The target is the TOBE domain-containing protein from Dehalobacterium formicoaceticum.

Target sequence: MGTGKAENVFDAEIISEGDAKFALANGVKISVSTELEGRVKVSIAPEDIILSGGTFISSARNMLKGVVTDLKIGDRSVQVLLDIGIPLVVLITRQSLQDMNIQKGNELYAVFKTMAVKVIKP

Starting nanobody, numbered sequentially along the chain: QVQLVESGGGPVEAGGSLRLSCAASGRSDGGFLIAWFRQAPGKEREFLSVLLWLDGDTSIADSVKGRFTMSRDPAKITVYLQMNGLKPEDTAVYYCAAVPLIRLRRVDRPSSYTDWGQGTQVTVSS

Predicted structure:
């Protein structure tokens, strides 16, 4: 079963904590910027996600730990499937795959801007 | 792999200011961190600050917060360390360093960084 469709779309519910808003998707808390409330869909382009071996202090980004479950190697690119509590697809180049030595079972952080999360009516 | 060249060091009187530059060349795909470290004689390299190249977000070590700031110029592929209120204790060789995000472990550890500049000497007279 492949997900060869390079997209991340999840059902979520918007919650507010002070001035900050989050989308709660199957228990995963994703920082978002939105005027919407209630039940939504969230979308994150695979190419807007960066993989990191660790975290650093940043207030403008999501940094979600996950485990690599699969690699789908294409002609010019690689889809990295990362389980962060929901199945996330990250797009990297073939050169990046080799340079970074990414393998199934690796623990990595998915890093993406709050503003890269699109919040959509259901 | 990134080549890094620091500049802007030199002598300065206590209370003065300097701006260090670190010009980066080679690969610059935006998925890496650039950090400043310093090493005083007989001491370990000390973490000062880090910048995420992608958007210029920074973090500064508590020991220099309020006196040092880090910034970048994306057009020149250069990062800066602005140092104000300099003290004799700031005398050190200052290094910039870089690491791809995928290889990052501990941001404040020199061993996390894969590329280093040659360093620039800052000497603060009393």
């Amino acid at each position: 079963m492949g997900t060869g469709k390079a997209e991340n779309v999840f059902d979520a519910e918007i919650i507010s904590e002070g001035d900050a808003k989050f989308a709660l998707a199957n228990g995963v808390k994703i920082s978002v910027s939105t005027e919407l409330e209630g039940r939504v869909k969230v979308s994150i382009a695979p190419e807007d996600i960066i993989l990191s071996g660790g975290t650093f202090i940043s207030s403008a980004r999501n940094m979600l730990k996950g485990v690599v479950t699969d690699l789908k190697i294409g002609d010019r690119s690689v889809q990295v499937l990362l389980d962060i509590g929901i199945p996330l697809v990250v797009l990297i180049t073939r050169q990046s795959l080799q340079d970074m030595n990414i393998q199934k079972g690796n623990e990595l952080y998915a890093v993406f801007k709050t503003m890269a999360v699109k919040v959509i009516k259901p | 792999q990134v080549q890094l060249v620091e500049s802007g060091g030199g002598p300065v009187e206590a209370g003065g200011s300097l701006r260090l530059s670190c010009a980066a060349s080679g690969r610059s795909d935006g998925g890496f961190l650039i950090a400043w470290f310093r090493q005083a004689p007989g001491k370990e390299r000390e973490f000062l600050s880090v910048l995420l190249w992608l958007d210029g977000d920074t973090s500064i070590a508590d020991s220099v917060k309020g006196r040092f700031t880090m910034s970048r110029d994306p057009a020149k592929i250069t990062v800066y360390l602005q140092m104000n209120g300099l003290k004799p204790e700031d005398t050190a060789v200052y290094y910039c360093a870089a690491v791809p995000l995928i290889r990052l472990r501990r941001v404040d550890r020199p061993s996390s960084y894969t590329d280093w500049g040659q360093g620039t000497q800052v000497t603060v007279s009393s």

All structures and binding changes described here are computational predictions, not experimental observations.

## Round 1: CDR2 and CDR3

L54I/I102P/R103Y is expected to hurt, and the variant has no reliable pose. In the starting binder, L54 rests against target I50, and R103 hydrogen-bonds to the backbone of target D99. Binder I102 pairs its backbone with target G53 and packs against the target's M100, I102 and L108. Proline could distort this stretch, but the three effects cannot be separated.

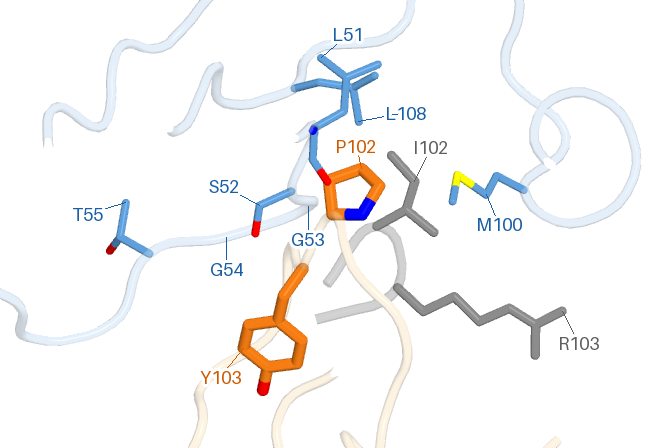
I102P and R103Y overlaid on the earlier pose near target G53, M100 and L108, with old side chains gray, new ones orange and target residues blue. Each close-up shows one of several predicted models, with close polar atoms joined by dashes; the description keeps to bonds found in a majority of the models.

## Round 2: Two CDR2 positions

Predicted affinity falls with D55E/S59V. Binder D55 forms a salt bridge with target R61 and lies against K113, while binder S59 only grazes target I57. Glutamate keeps the charge but extends it, possibly too far. With two substitutions and an uncertain pose, the cause stays open.

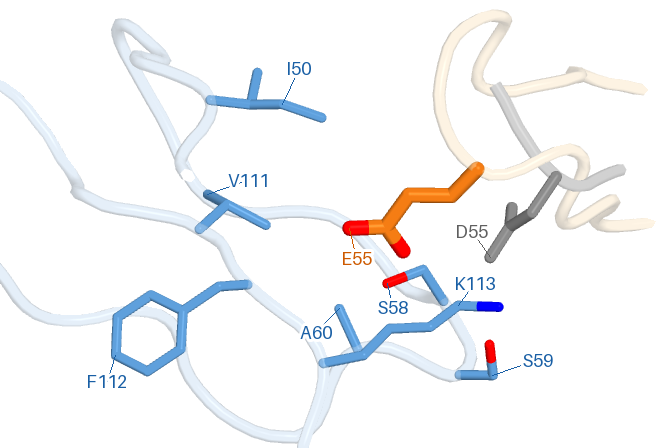
D55E beside target I50, S58 and K113.

## Round 3: Larger side chains

For L52W/L101H, the predicted effect is negative. Binder L52 lies at the edge of target F56 and R61. Binder L101 packs against target I50, S52 and F56, with backbone hydrogen bonds to S52 and G53. Polar histidine may suit that largely nonpolar surface poorly, or tryptophan may crowd its neighbours; no dependable pose emerges to decide.

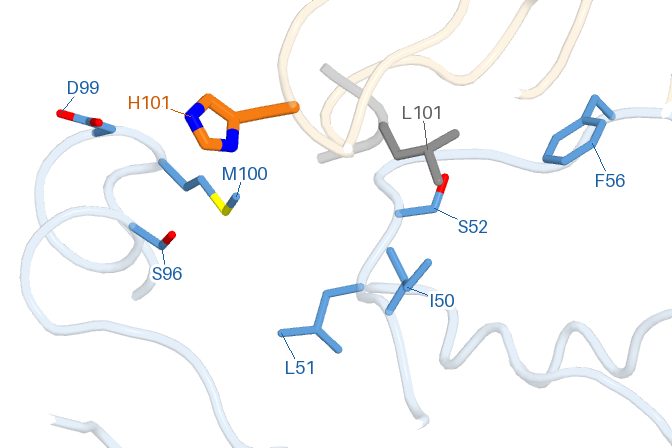
L101H overlaid on the earlier pose among target I50, S52 and F56.

## Round 4: Serine at 55

D55S is predicted to be damaging, and its placement on the target is uncertain. Short, neutral serine cannot form a salt bridge with target R61 and offers little surface to K113, so it probably gives up aspartate's interactions without supplying others.

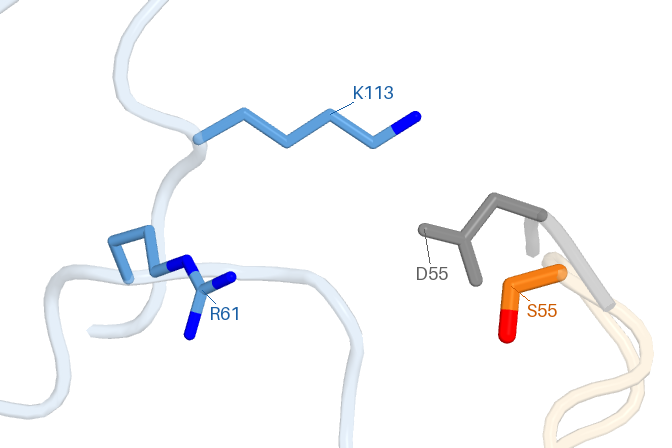
D55S with target R61 and K113.

## Round 5: Branching and proline

L52I/L101V/R105P is expected to weaken binding, with no settled pose. The first two substitutions move side-chain branching closer to the backbone, and valine may fall short of target F56. Binder R105 hardly meets target G54, but proline there could reshape CDR3. Any of these might contribute.

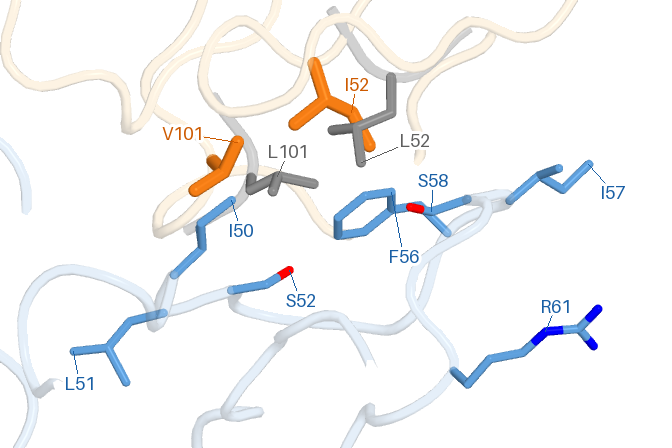
L101V and L52I near target I50, S52, F56 and R61.

## Round 6: Tyrosine at 103

R103Y is predicted to be tolerated, with about the same affinity. Tyrosine hydrogen-bonds to the backbone of target D99 just as arginine does, suggesting that positive charge is dispensable here. The starting design remains the best so far.

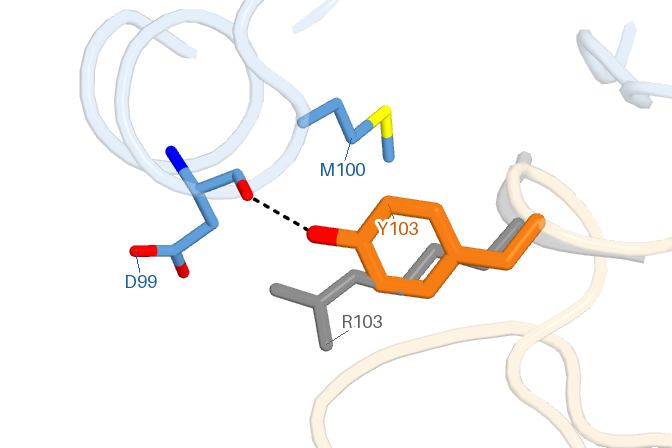
R103Y beside target D99 and M100.

## Round 7: All three loops

Predicted affinity rises with G31R/S59Q/I102M, which becomes the best design so far. Binder G31 has no lasting contact, whereas arginine reaches target I50. Glutamine at 59 turns a glancing contact with target I57 into packing. Methionine at 102 keeps target M100 and I102 and adds L51, but loses L108 and the backbone bond to G53.

Elsewhere, binder L104 gains packing on target G54, while binder D55 and L101 lose packing on target K113 and I50, respectively. Longer side chains plausibly cover more of the target, though no single substitution can take the credit.

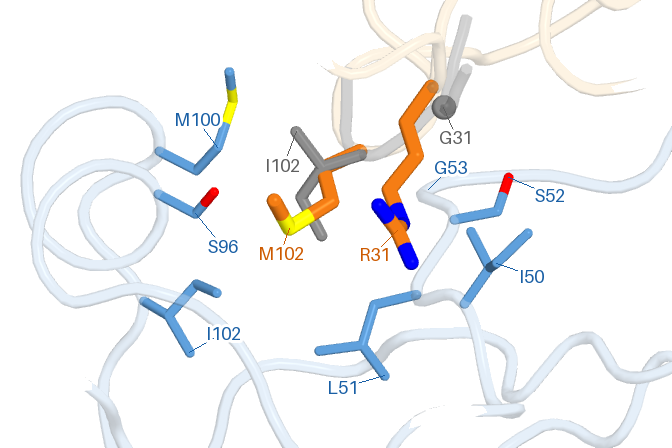
I102M and G31R near target I50, L51, M100 and I102.

## Round 8: Positions 55, 59 and 104

D55K/Q59V/L104I is expected to hurt severely, and no trustworthy pose is found. Binder D55 now bridges to both target R61 and K113, so lysine would bring like charges together. Valine shortens the side chain facing target I57. Isoleucine reshapes binder L104, which packs against target G54 and F56 and pairs its backbone with G54. All three are plausible liabilities.

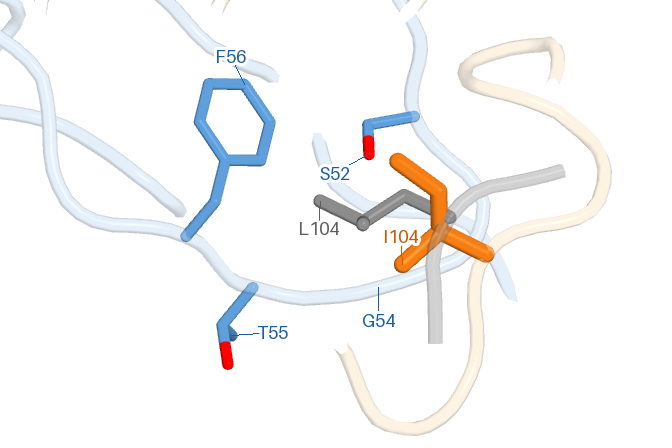
L104I near target G54, T55 and F56.

## Round 9: Alanine at 104

With L104A alone, predicted affinity falls sharply and the pose becomes unreliable. Alanine can still make backbone hydrogen bonds, but lacks most of the side chain that covers target G54 and F56. Leucine's packing therefore appears important for holding CDR3 against this target loop.

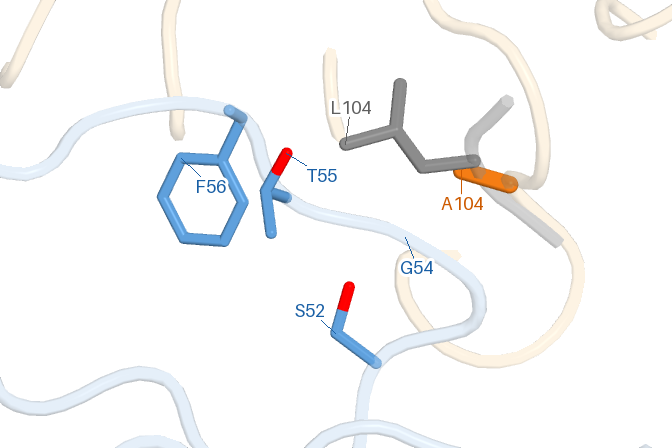
L104A beside target G54, T55 and F56.

## Round 10: Valine at 100

The predicted effect of P100V is negative. Binder P100 rests on target M100, whereas valine makes no persistent contact. In CDR2, binder D55 and D57 both lose salt bridges to target R61, although D57 gains hydrogen bonds to target S59. Proline may both provide packing and set the loop's shape.

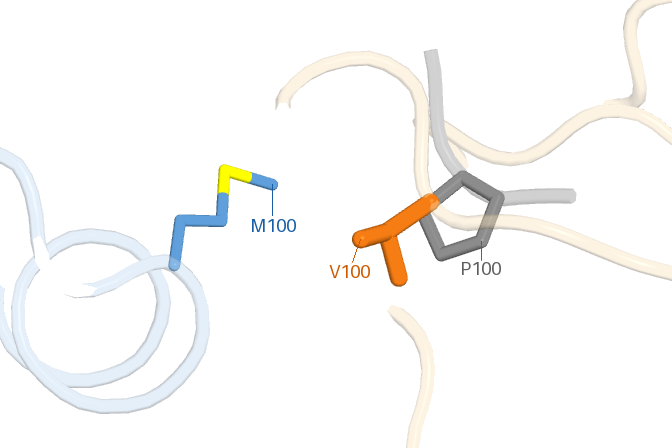
P100V next to target M100.

## Round 11: Proline at 102

M102P is predicted to be highly damaging, leaving no credible pose. Proline's short ring is unlikely to reach target L51, M100 and I102 as methionine does. It also constrains the backbone between binder L101 and L104, both of which hydrogen-bond to the target. This may partly explain round 1.

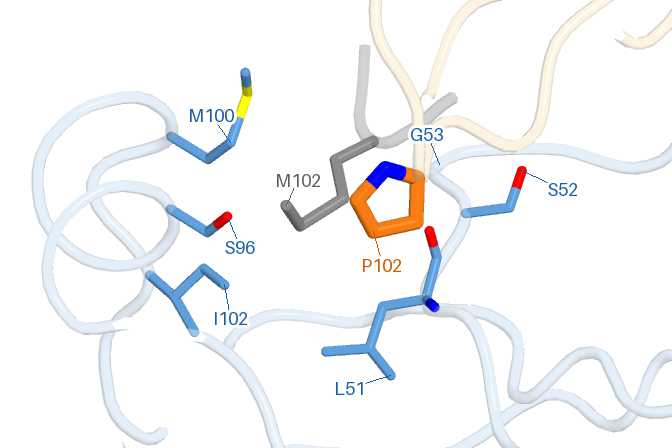
M102P overlaid on the earlier pose near target L51, M100 and I102.

## Round 12: Tyrosine at 55

D55Y is expected to help and is carried forward. The salt bridges to target R61 and K113 give way to packing against I50 and K113. Binder D57 also loses its bridge to R61, but gains packing on target S58 and hydrogen bonds to target S59.

Negative charge is thus not required at 55 in this design. An aromatic ring against isoleucine and lysine's hydrocarbon stem seems to repay the lost bridges, as the serine of round 4 presumably could not.

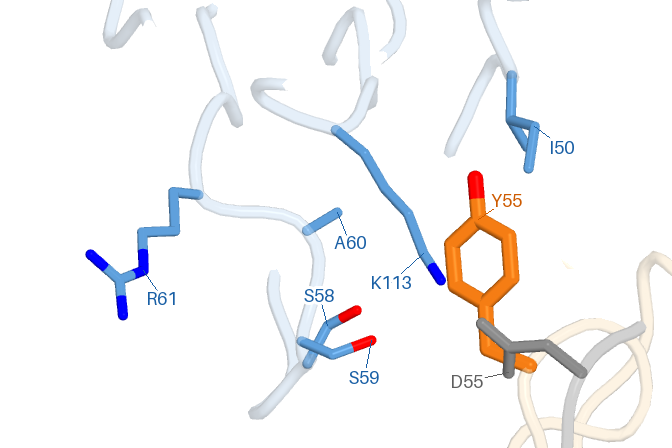
D55Y among target I50, S58, R61 and K113.

## Round 13: Positions 102 and 105

M102L/R105K is predicted to be advantageous and becomes the best design so far. Leucine keeps methionine's contacts with target L51, M100 and I102 and adds S96 and L108. Lysine, like arginine, stays peripheral, brushing target G54 and now T55. Binder P100 and R103 shift their packing from target M100 to D99. Fuller occupation of the hydrophobic pocket is the likelier explanation, although leucine is not tested alone.

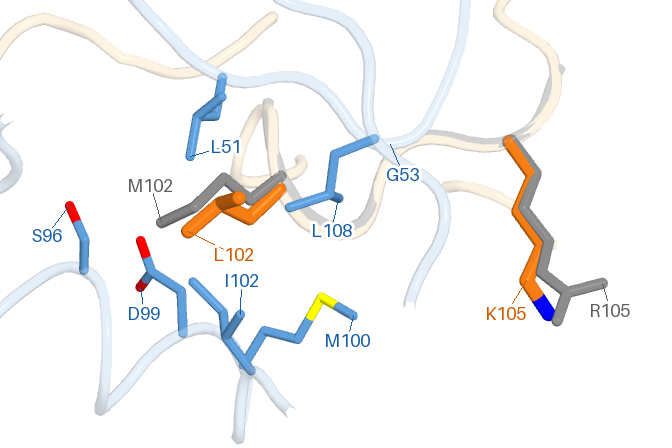
M102L and R105K near target L51, S96, M100, I102 and L108.

## Round 14: Positions 29 and 102

Predicted affinity falls with D29I/L102M. Isoleucine loses the faint contacts of binder D29 with target T93 and Q95. Methionine gives up target L108, while binder R103 regains target M100. This fits a preference for leucine at 102, but D29I could also be responsible.

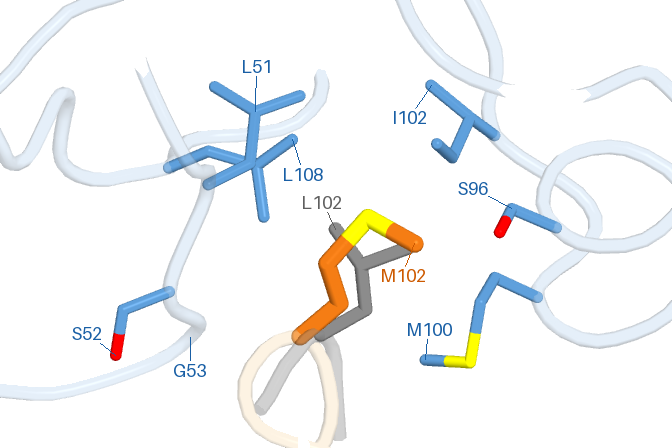
L102M among target L51, S96, M100, I102 and L108.

## Round 15: Positions 29 and 101

D29I/L101S is expected to hurt. Isoleucine again makes no stable contact. Serine keeps the backbone bonds to target S52 and G53 and adds a hydrogen bond to the backbone of L51, but loses F56.

Binder L33 picks up target F56, R31 bonds to the backbone of target E47, and R103 moves from target D99 to M100. Binder P100 also leaves D99, and D57 loses its bond to target S58. The new contacts may not replace leucine's packing, though D29I again confounds the comparison.

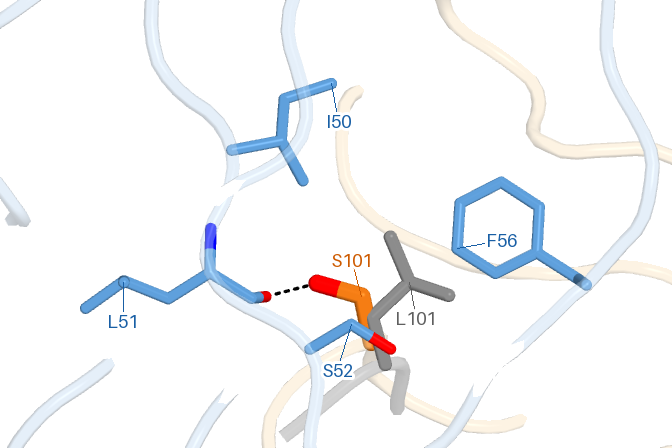
L101S beside target I50, L51, S52 and F56.

## The resulting design

The best design overall comes from round 13 and carries G31R/D55Y/S59Q/I102L/R105K. Its modelled interface is confident, and its predicted affinity is far above that of the start.

Final sequence: QVQLVESGGGPVEAGGSLRLSCAASGRSDGRFLIAWFRQAPGKEREFLSVLLWLYGDTQIADSVKGRFTMSRDPAKITVYLQMNGLKPEDTAVYYCAAVPLLRLKRVDRPSSYTDWGQGTQVTVSS

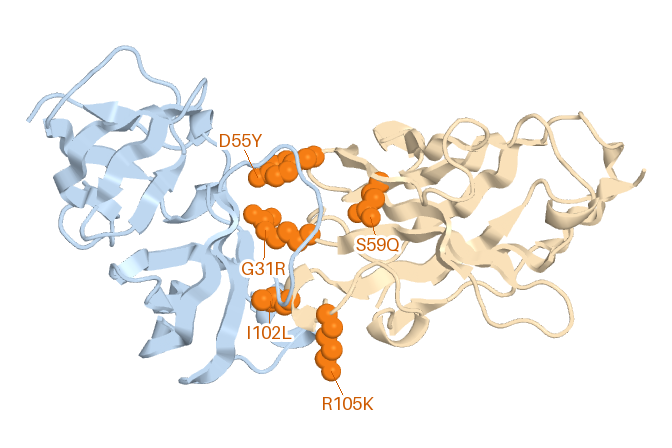
The final complex, with the target pale blue, the binder pale orange and side chains that differ from the start as orange spheres.

The predictions favor a hydrophobic CDR3 laid along target residues 52 to 56. Leucines at binder 101 and 104 cover F56 while their backbones bond to S52, G53 and G54. Leucine at 102 fills the pocket formed by target L51, S96, M100, I102 and L108. Proline is preferred to valine at binder 100, while 103 accepts arginine or tyrosine.

Around this core, the favored binder has tyrosine at 55 against target K113, L54 and R31 on target I50, and long Q59 on target I57. Binder D57 hydrogen-bonds to target S58 and S59, and binder R27 keeps its salt bridge with target D99.

The clearest things to avoid are proline at 102, alanine at 104 and serine at 55. Replacing L101 or D29, or placing lysine or glutamate at 55, also looks unfavorable, though only from combined substitutions.